A leucine in a loop near the target's N terminus lay amid the binding site, with acidic side chains around it and a hydrophobic helical patch nearby. The target was a phage-related protein from bacteria, and the binder was a 121-residue nanobody. All structures and effects on binding described here were computed, and none was measured.

Target sequence: MNWSVETLSEIVDEELSSLPEDMKARFVRIAELIAEHGLPNVGRPYVKHLEGFLWEIRMTGKDGISRALYVTAKPKRVVVVRVFIKKTQKTPRKEIKLALQRAKEIEE

Starting nanobody: EVQLVESGGGLVQPGGSLRLSCAASGFFIGFSRMYWVRQAPGKGLEWVSEIYGQGGTTKYPDSVKGRFTISRDNAKNTLYLQMNSLRPEDTAVYYCAKGYARKGGRRGFYRGQGTLVTVSS

Predicted structure:
């Protein structure tokens, strides 16, 4: 049974495509790990719980770090709802609120 | 910028086979929900295959199940449709399409210019 990694919308694709190439490559690598091994077998440092149903993937690059905020959906789907470049140590409340609002749009 | 370019269409006799290709750019095909849809002359769009997830879960309507196979090559960022045992009713312009996880996204929000498949004696 294979896990998948998806994006919510064209807006999220645009957010992802705007990242530096090394950060995009890291995201693709982590998505491949999730698909190959399953999300339960992919832990820290790749993914971290934030709050409620919201999780994050960390993409490190030479000029900083970006985050892909995701939730899970059935069957075995990782749905990325927000991508941004991290400017602070902690994920800003505004990003968490935006991601949770977008997650309501997911089709189960 | 998302782009999808279909190719591989042509004229084929009933019972024949064709393989369609869809070259994608501007996104990573390997974790996108992708579709083949078709439009026969004078008719609306009909969904004919879907692939999603890194492991490639596939779905087909009864009209093509067992005859059509969707696949992809992540290294080439290319989607394929292998069409076997073709029938005259398969004549259509075939499009690949990209879907999203949000409501309404499973039908594809973006598609290319299409490639014509004609099945005729």
């Amino acid at each position: 049974m294979n896990w998948s990694v998806e994006t919510l919308s064209e807006i999220v694709d645009e957010e992802l495509s705007s990242l530096p190439e090394d950060m995009k490559a890291r995201f693709v690598r982590i998505a491949e790990l999730i698909a190959e091994h399953g999300l339960p077998n992919v832990g820290r440092p790749y993914v971290k719980h934030l709050e409620g149903f919201l999780w994050e993937i960390r993409m490190t690059g030479k000029d900083g770090i970006s985050r892909a905020l995701y939730v899970t959906a059935k069957p075995k789907r990782v749905v990325v709802v927000r991508v941004f470049i991290k400017k602070t140590q902690k994920t800003p409340r505004k990003e968490i609120k935006l991601a949770l609002q977008r997650a309501k749009e997911i089709e189960e | 910028e998302v782009q999808l370019v279909e190719s591989g269409g042509g004229l084929v006799q009933p019972g024949g086979s064709l393989r369609l290709s869809c070259a994608a750019s501007g996104f990573f095909i390997g974790f996108s929900r992708m579709y083949w849809v078709r439009q026969a002359p004078g008719k609306g769009l009909e969904w004919v295959s879907e692939i999603y997830g890194q492991g490639g879960t596939t779905k087909y309507p009864d009209s093509v199940k067992g005859r059509f196979t969707i696949s992809r090559d992540n290294a080439k960022n290319t989607l394929y449709l292998q069409m076997n045992s073709l029938r005259p009713e398969d004549t259509a312009v075939y499009y690949c399409a990209k879907g999203y996880a949000r409501k309404g996204g499973r039908r594809g929000f973006y598609r290319g210019q299409g490639t014509l498949v004609t099945v005729s004696s």

Numbering ran sequentially along each chain, without an antibody scheme. That leucine, target Leu8, formed backbone hydrogen bonds with Ala101 and Arg102 of the binder's CDR3 loop. In CDR1, binder Phe28 and Phe31 lay against the hydrophobic patch. Each step edited the baseline, meaning the best binder so far.

## Step 1: positions 52, 98 and 106

Relative to the baseline, Tyr52 to Phe, Lys98 to Ala and Arg106 to Asn made the predicted interaction far weaker. Lys98 had formed a salt bridge with target Asp13, Arg106 had rested against target Glu107, and Tyr52 had lacked a steady partner. The variant could not be placed reliably. Removing positive charge beside acidic residues was a plausible cause, although no single edit could be blamed.

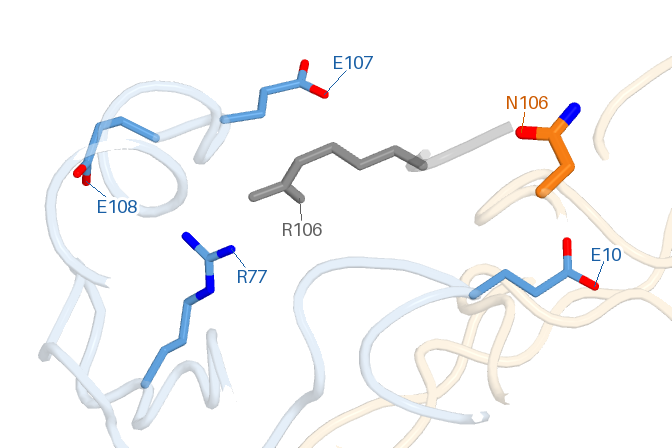
Arg106 to Asn, overlaid on the earlier pose near target Arg77 and Glu107, with the old side chain gray, the new one orange and target residues blue. Dashes in these pictures mark polar contacts in a single prediction; some don't hold up in repeat predictions, and the text doesn't count them.

## Step 2: positions 28, 33 and 102

Phe28 to Asp, Arg33 to Asn and Arg102 to Asn together were predicted to reduce affinity. The original residues had supplied, respectively, hydrophobic contact with target Val28, a salt bridge to target Glu6, and packing against target Leu8 and Glu105. No dependable pose emerged to show which mattered.

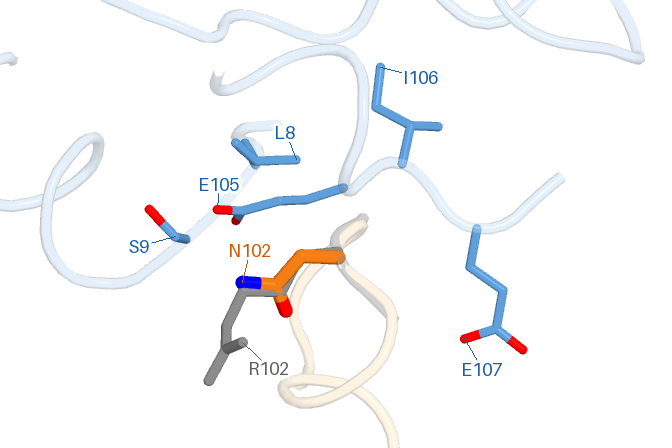
Arg102 to Asn beside target Leu8, Ser9 and Glu105.

## Step 3: positions 54, 55 and 101

The variant with Gln54 to Ser, Gly55 to Arg and Ala101 to Val was predicted to bind less favorably than the baseline. Gln54 had touched target Ala35, Gly55 had grazed target Asn2, and Ala101 had bonded to the backbones of target Thr7, Leu8 and Glu107. A branched valine might have crowded that pairing, but the new pose was uncertain.

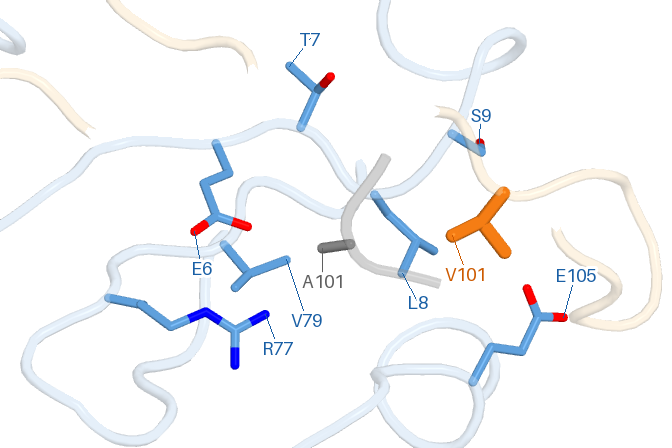
Ala101 to Val, overlaid on the earlier pose near target Thr7, Leu8 and Val79.

## Step 4: position 98

For Lys98 to Thr, the predicted affinity went down. The complex was left poorly defined. Short, neutral threonine could not replace the salt bridge to target Asp13, which suggested that this charge pair helped hold the binder in place.

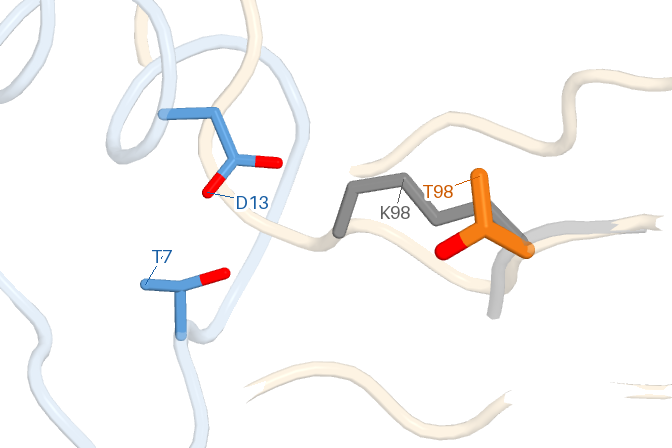
Lys98 to Thr, overlaid on the earlier pose near target Thr7 and Asp13.

## Step 5: position 101

The bottom line on Ala101 to Arg was poorer predicted binding. Alanine had fitted against target Val79 while bonding to the target backbone, and the variant found no trustworthy placement. Acidic neighbours apparently could not compensate for arginine's size.

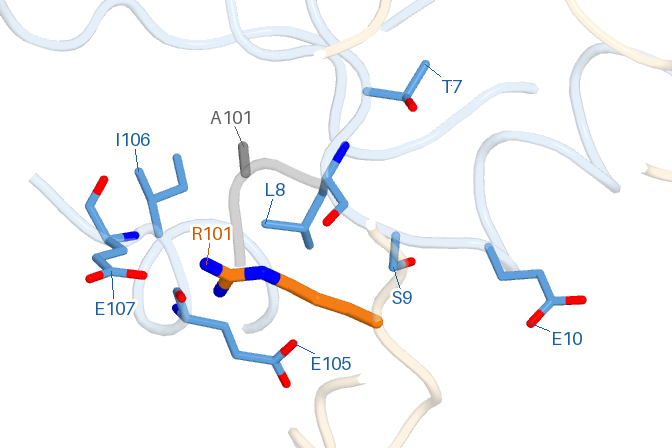
Ala101 to Arg, overlaid on the earlier pose near target Leu8, Glu105 and Glu107.

## Step 6: position 28

Phe28 to Tyr made the modelled interaction neither stronger nor weaker, and the baseline stayed. Both rings leaned on target Val28, so the added hydroxyl seemed to contribute little.

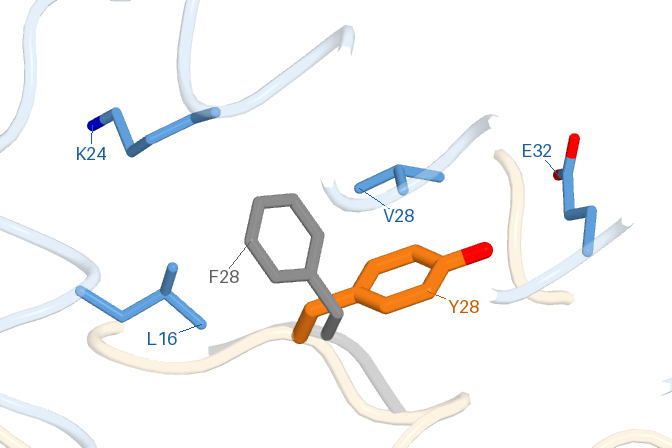
Phe28 to Tyr among target Leu16, Lys24 and Val28.

## Step 7: positions 52, 53 and 55

Tyr52 to Leu, Gly53 to Tyr and Gly55 to Glu were computed to be roughly affinity-neutral and were not kept. Tyr53 met target Ser4 and hydrogen-bonded to target Glu6, Glu55 reached target Asn2, and position 52 remained unengaged. Binder Phe28 gained contact with target Lys24, while Ala101 lost its backbone bond to target Thr7. The gains and loss may have cancelled.

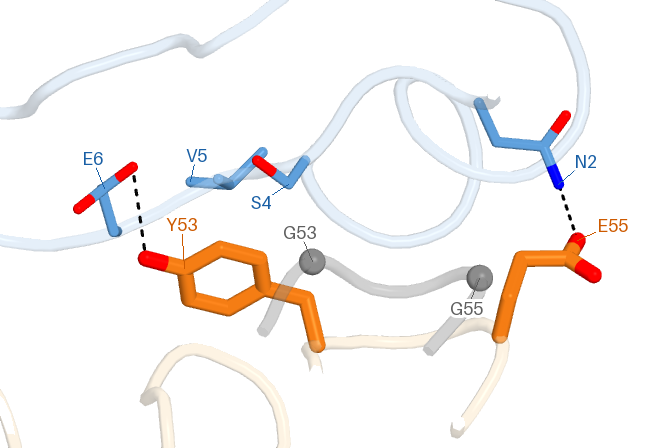
Gly53 to Tyr and Gly55 to Glu beside target Asn2, Ser4 and Glu6.

## Step 8: positions 31, 55 and 103

With Phe31 to Leu, Gly55 to Arg and Lys103 to Arg, the variant was predicted to bind more favorably and became the baseline. Leu31 kept target Val5 and Phe27 from the ring's broader set of partners. Arg55 lay against target Asn2 and hydrogen-bonded to the backbone of target Glu36. Arg103 kept the backbone bond to target Glu105 and added a bond to the backbone of target Lys104.

Elsewhere, the binder gained contacts with target Val5, Ser17 and Lys24, but lost the Arg33 salt bridge to target Glu6 and the Ala101 bond to target Thr7. Arginine's long reach to backbone oxygens may have helped, though the credit belonged to the edits jointly.

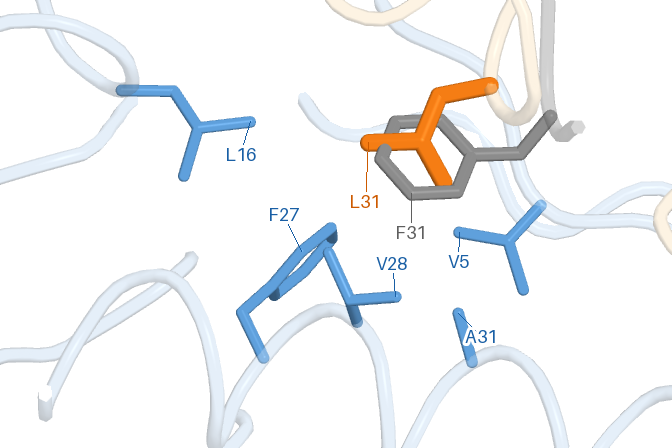
Phe31 to Leu among target Val5, Leu16, Phe27, Val28 and Ala31.

## Step 9: position 101

Ala101 to Gln sent the predicted affinity down. Alanine had touched target Glu6 and bonded to the backbones of target Leu8 and Glu107, whereas glutamine held no lasting contact. Binder Arg102 also lost its hold on target Leu8, as though the longer side chain had lifted the loop away.

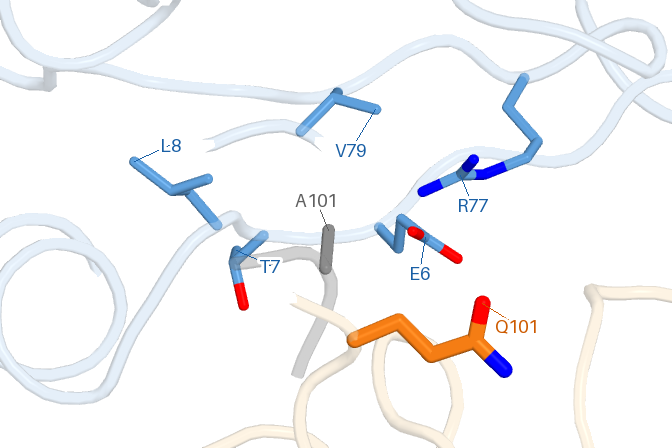
Ala101 to Gln near target Glu6, Leu8 and Val79.

## Step 10: position 28

Phe28 to Pro came out with poorer computed binding. The ring had been lying against target Leu16 and Lys24, and the variant had no well-defined pose. Proline restricts the backbone and may have distorted CDR1.

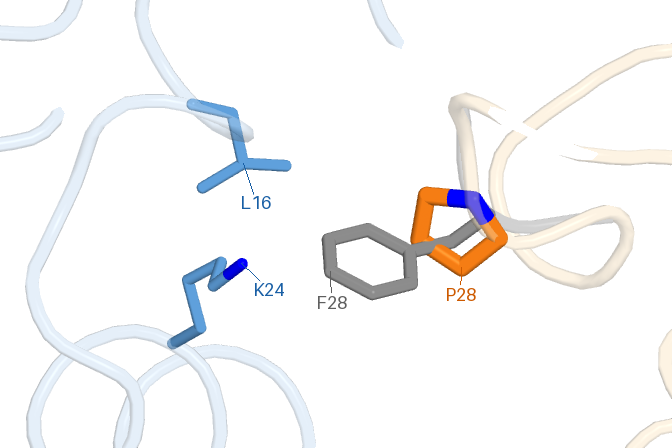
Phe28 to Pro beside target Leu16 and Lys24.

## Step 11: position 101

Compared with the baseline, Ala101 to Val, now alone, weakened the predicted interaction. Valine only brushed target Leu8 and Glu105, and both it and binder Arg102 lost their backbone bonds to target Leu8. Binder Arg33 regained its salt bridge with target Glu6, but that did not compensate. Even a small branch seemed too much here.

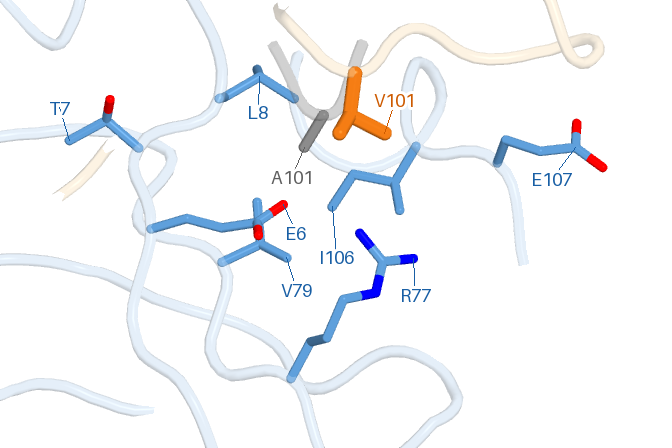
Ala101 to Val near target Leu8, Val79 and Glu107.

## Step 12: position 102

Arg102 to Ala was about affinity-neutral in the modelled complex and was not adopted. Alanine gave up contact with target Glu105 but preserved the backbone bond and packing at target Leu8. Binder Tyr52 gained a hydrogen bond to target Glu6. In this baseline, the backbone at 102 appeared to matter more than the side chain.

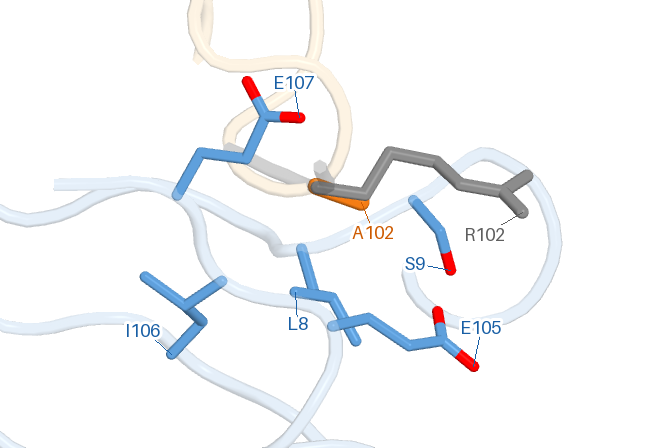
Arg102 to Ala beside target Leu8 and Glu105.

## Step 13: positions 31, 100 and 101

The variant carrying Leu31 to Ile, Tyr100 to Asn and Ala101 to Tyr was computed to bind far less favorably than the baseline. Leu31 had touched target Val5 and Phe27, and Tyr100 had covered target Ser9 and Glu10. The new contacts could not be established. A ring at 101 fitted the earlier signs of crowding, but the other edits may have contributed.

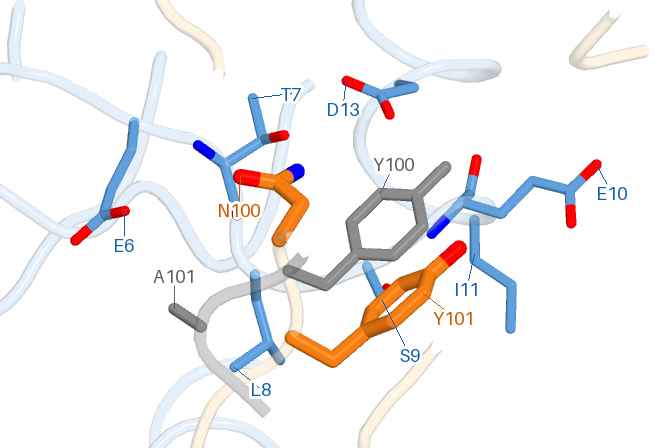
Ala101 to Tyr and Tyr100 to Asn, overlaid on the earlier pose near target Leu8, Ser9 and Glu10.

## Step 14: positions 31, 104 and 107

For Leu31 to Arg, Gly104 to Asn and Arg107 to Leu, predicted affinity fell sharply. The backbone of Gly104 had bonded to target Glu107, while binder Arg107 had made no consistent contact. Putting a charge against target Val5 and Phe27 at position 31 was a likely cost, but no reliable pose was available to check this.

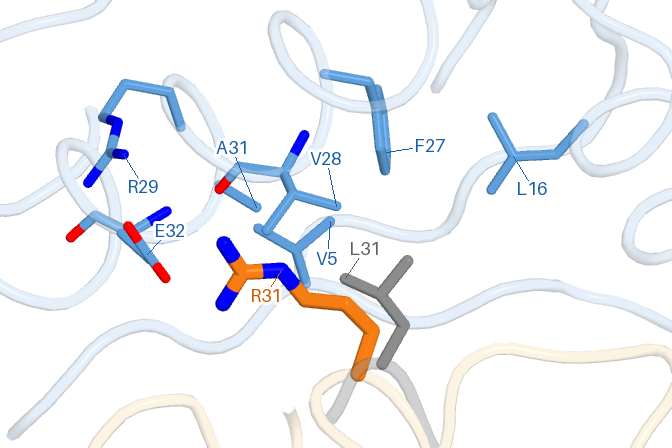
Leu31 to Arg, overlaid on the earlier pose among target Val5, Leu16 and Phe27.

## Step 15: position 100

The result of Tyr100 to Ser was improved predicted binding, and the edit was carried forward. The ring had rested on target Ser9 and Glu10, whereas serine hydrogen-bonded to the backbone of target Leu8. Binder Leu31 also gained contact with target Thr7. A small polar side chain probably let the binder settle closer to this loop.

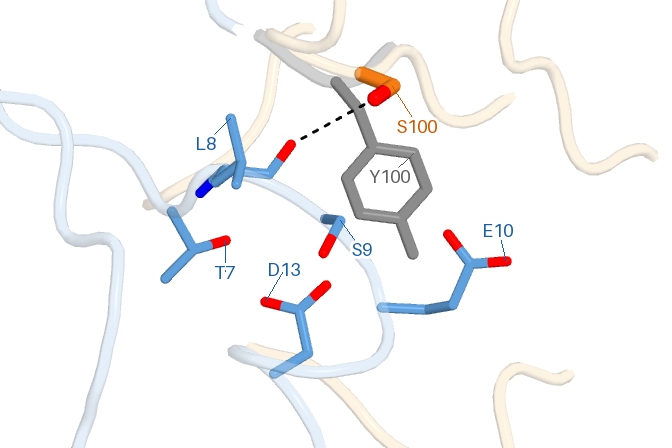
Tyr100 to Ser along target Leu8, Ser9 and Glu10.

## Step 16: position 28

Phe28 to Leu strengthened the modelled interaction and entered the baseline. Phenylalanine had pressed against target Leu16 and Lys24, yet leucine only skimmed target Leu16 and Val28. The contacts did not explain the gain.

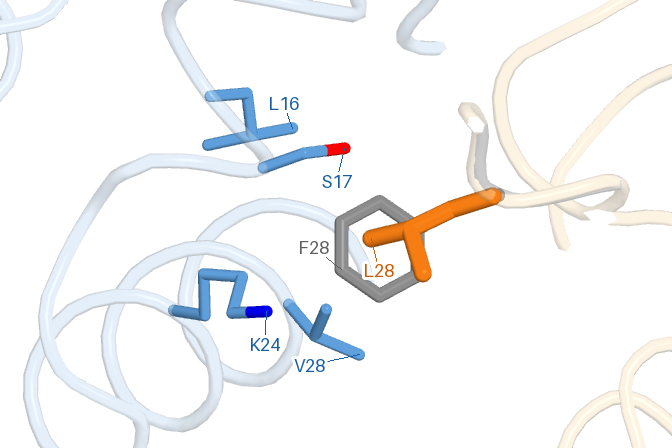
Phe28 to Leu near target Leu16, Lys24 and Val28.

## Step 17: position 102

Arg102 to Trp was computed to reduce affinity. By now, arginine formed a salt bridge with target Glu105 and touched target Leu8 and Ser9. Tryptophan still met target Leu8 and Glu105 but lost the bridge and the serine contact. Since alanine had been tolerated earlier, perhaps bulk was the problem, or the charge had become more useful.

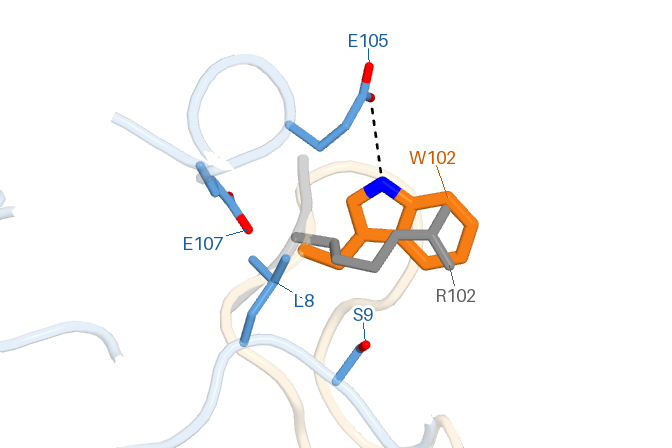
Arg102 to Trp beside target Leu8, Ser9 and Glu105.

## Step 18: position 32

The Ser32 to Lys variant was predicted to bind less favorably than the baseline. Serine had hardly reached target Thr7 and Asp13, while lysine hydrogen-bonded to the first and formed a salt bridge with the second. However, binder Tyr110 lost its hydrogen bond and packing with target Glu10, which binder Val2 now touched. That rearrangement may have outweighed the local gains.

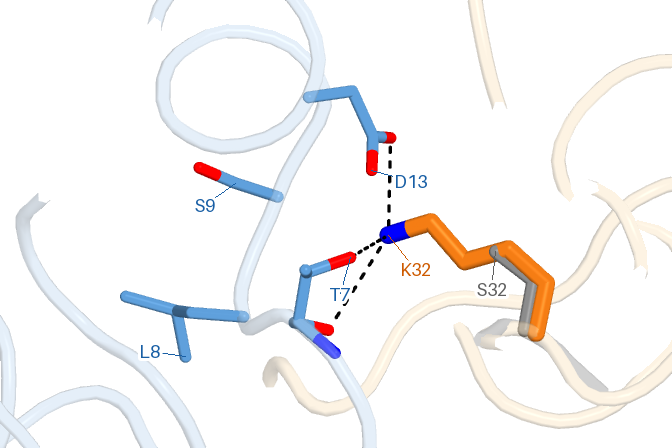
Ser32 to Lys near target Thr7 and Asp13.

## Step 19: position 28

Leu28 to Trp brought the predicted affinity far down. Tryptophan lay against target Leu16, Lys24 and Val28, where leucine had made only light contact. The added contacts did not account for the result, although so large a ring might have strained the fit.

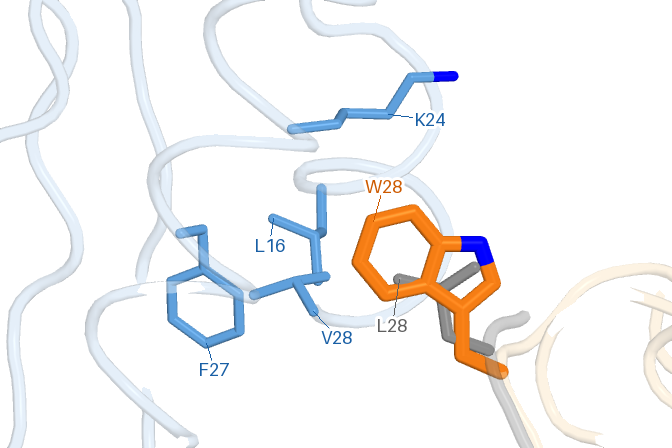
Leu28 to Trp among target Leu16, Lys24, Phe27 and Val28.

## The final design

The best design was the baseline set in step 16, which was predicted to bind far better than the start, with a moderately confident interface. It carried Phe28 to Leu, Phe31 to Leu, Gly55 to Arg, Tyr100 to Ser and Lys103 to Arg.

Final nanobody: EVQLVESGGGLVQPGGSLRLSCAASGFLIGLSRMYWVRQAPGKGLEWVSEIYGQRGTTKYPDSVKGRFTISRDNAKNTLYLQMNSLRPEDTAVYYCAKGSARRGGRRGFYRGQGTLVTVSS

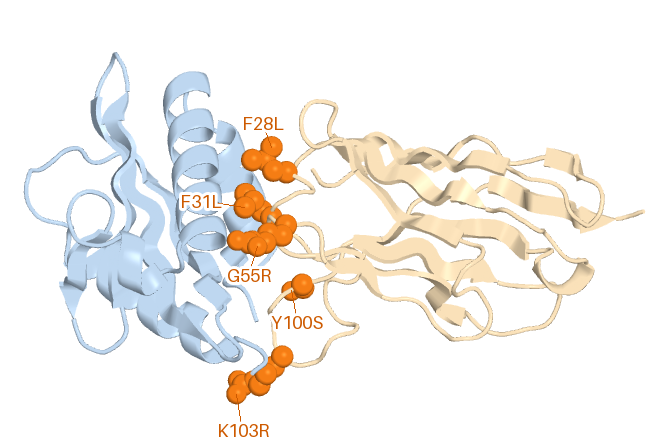
The final complex, with the target pale blue, the binder pale orange and side chains that differ from the start as orange spheres.

## What the target wanted

The predictions favored a CDR3 lying close against the target backbone. Small, polar Ser100 bonded to target Leu8, Ala101 paired with target Leu8 and Glu107, and Arg103 bonded to target Lys104 and Glu105. Around that core, positive Lys98 and Arg102 met target Asp13 and Glu105, with clearer evidence for the lysine, and binder Tyr110 hydrogen-bonded to target Glu10.

In CDR1, they favored medium-sized hydrophobic side chains: leucine at 28, and leucine at 31 against target Val5, Thr7 and Phe27. In CDR2, Gln54 bonded to the backbone of target Val5. Binder Leu31, Arg55 and Arg103 were supported only as a group.

The predictions argued against enlarging Ala101, removing the charge at 98, placing proline at 28, putting tryptophan at 28 or 102, and adding lysine at 32. Overall, they rewarded a close backbone fit around target Leu8 more consistently than extra side-chain contact.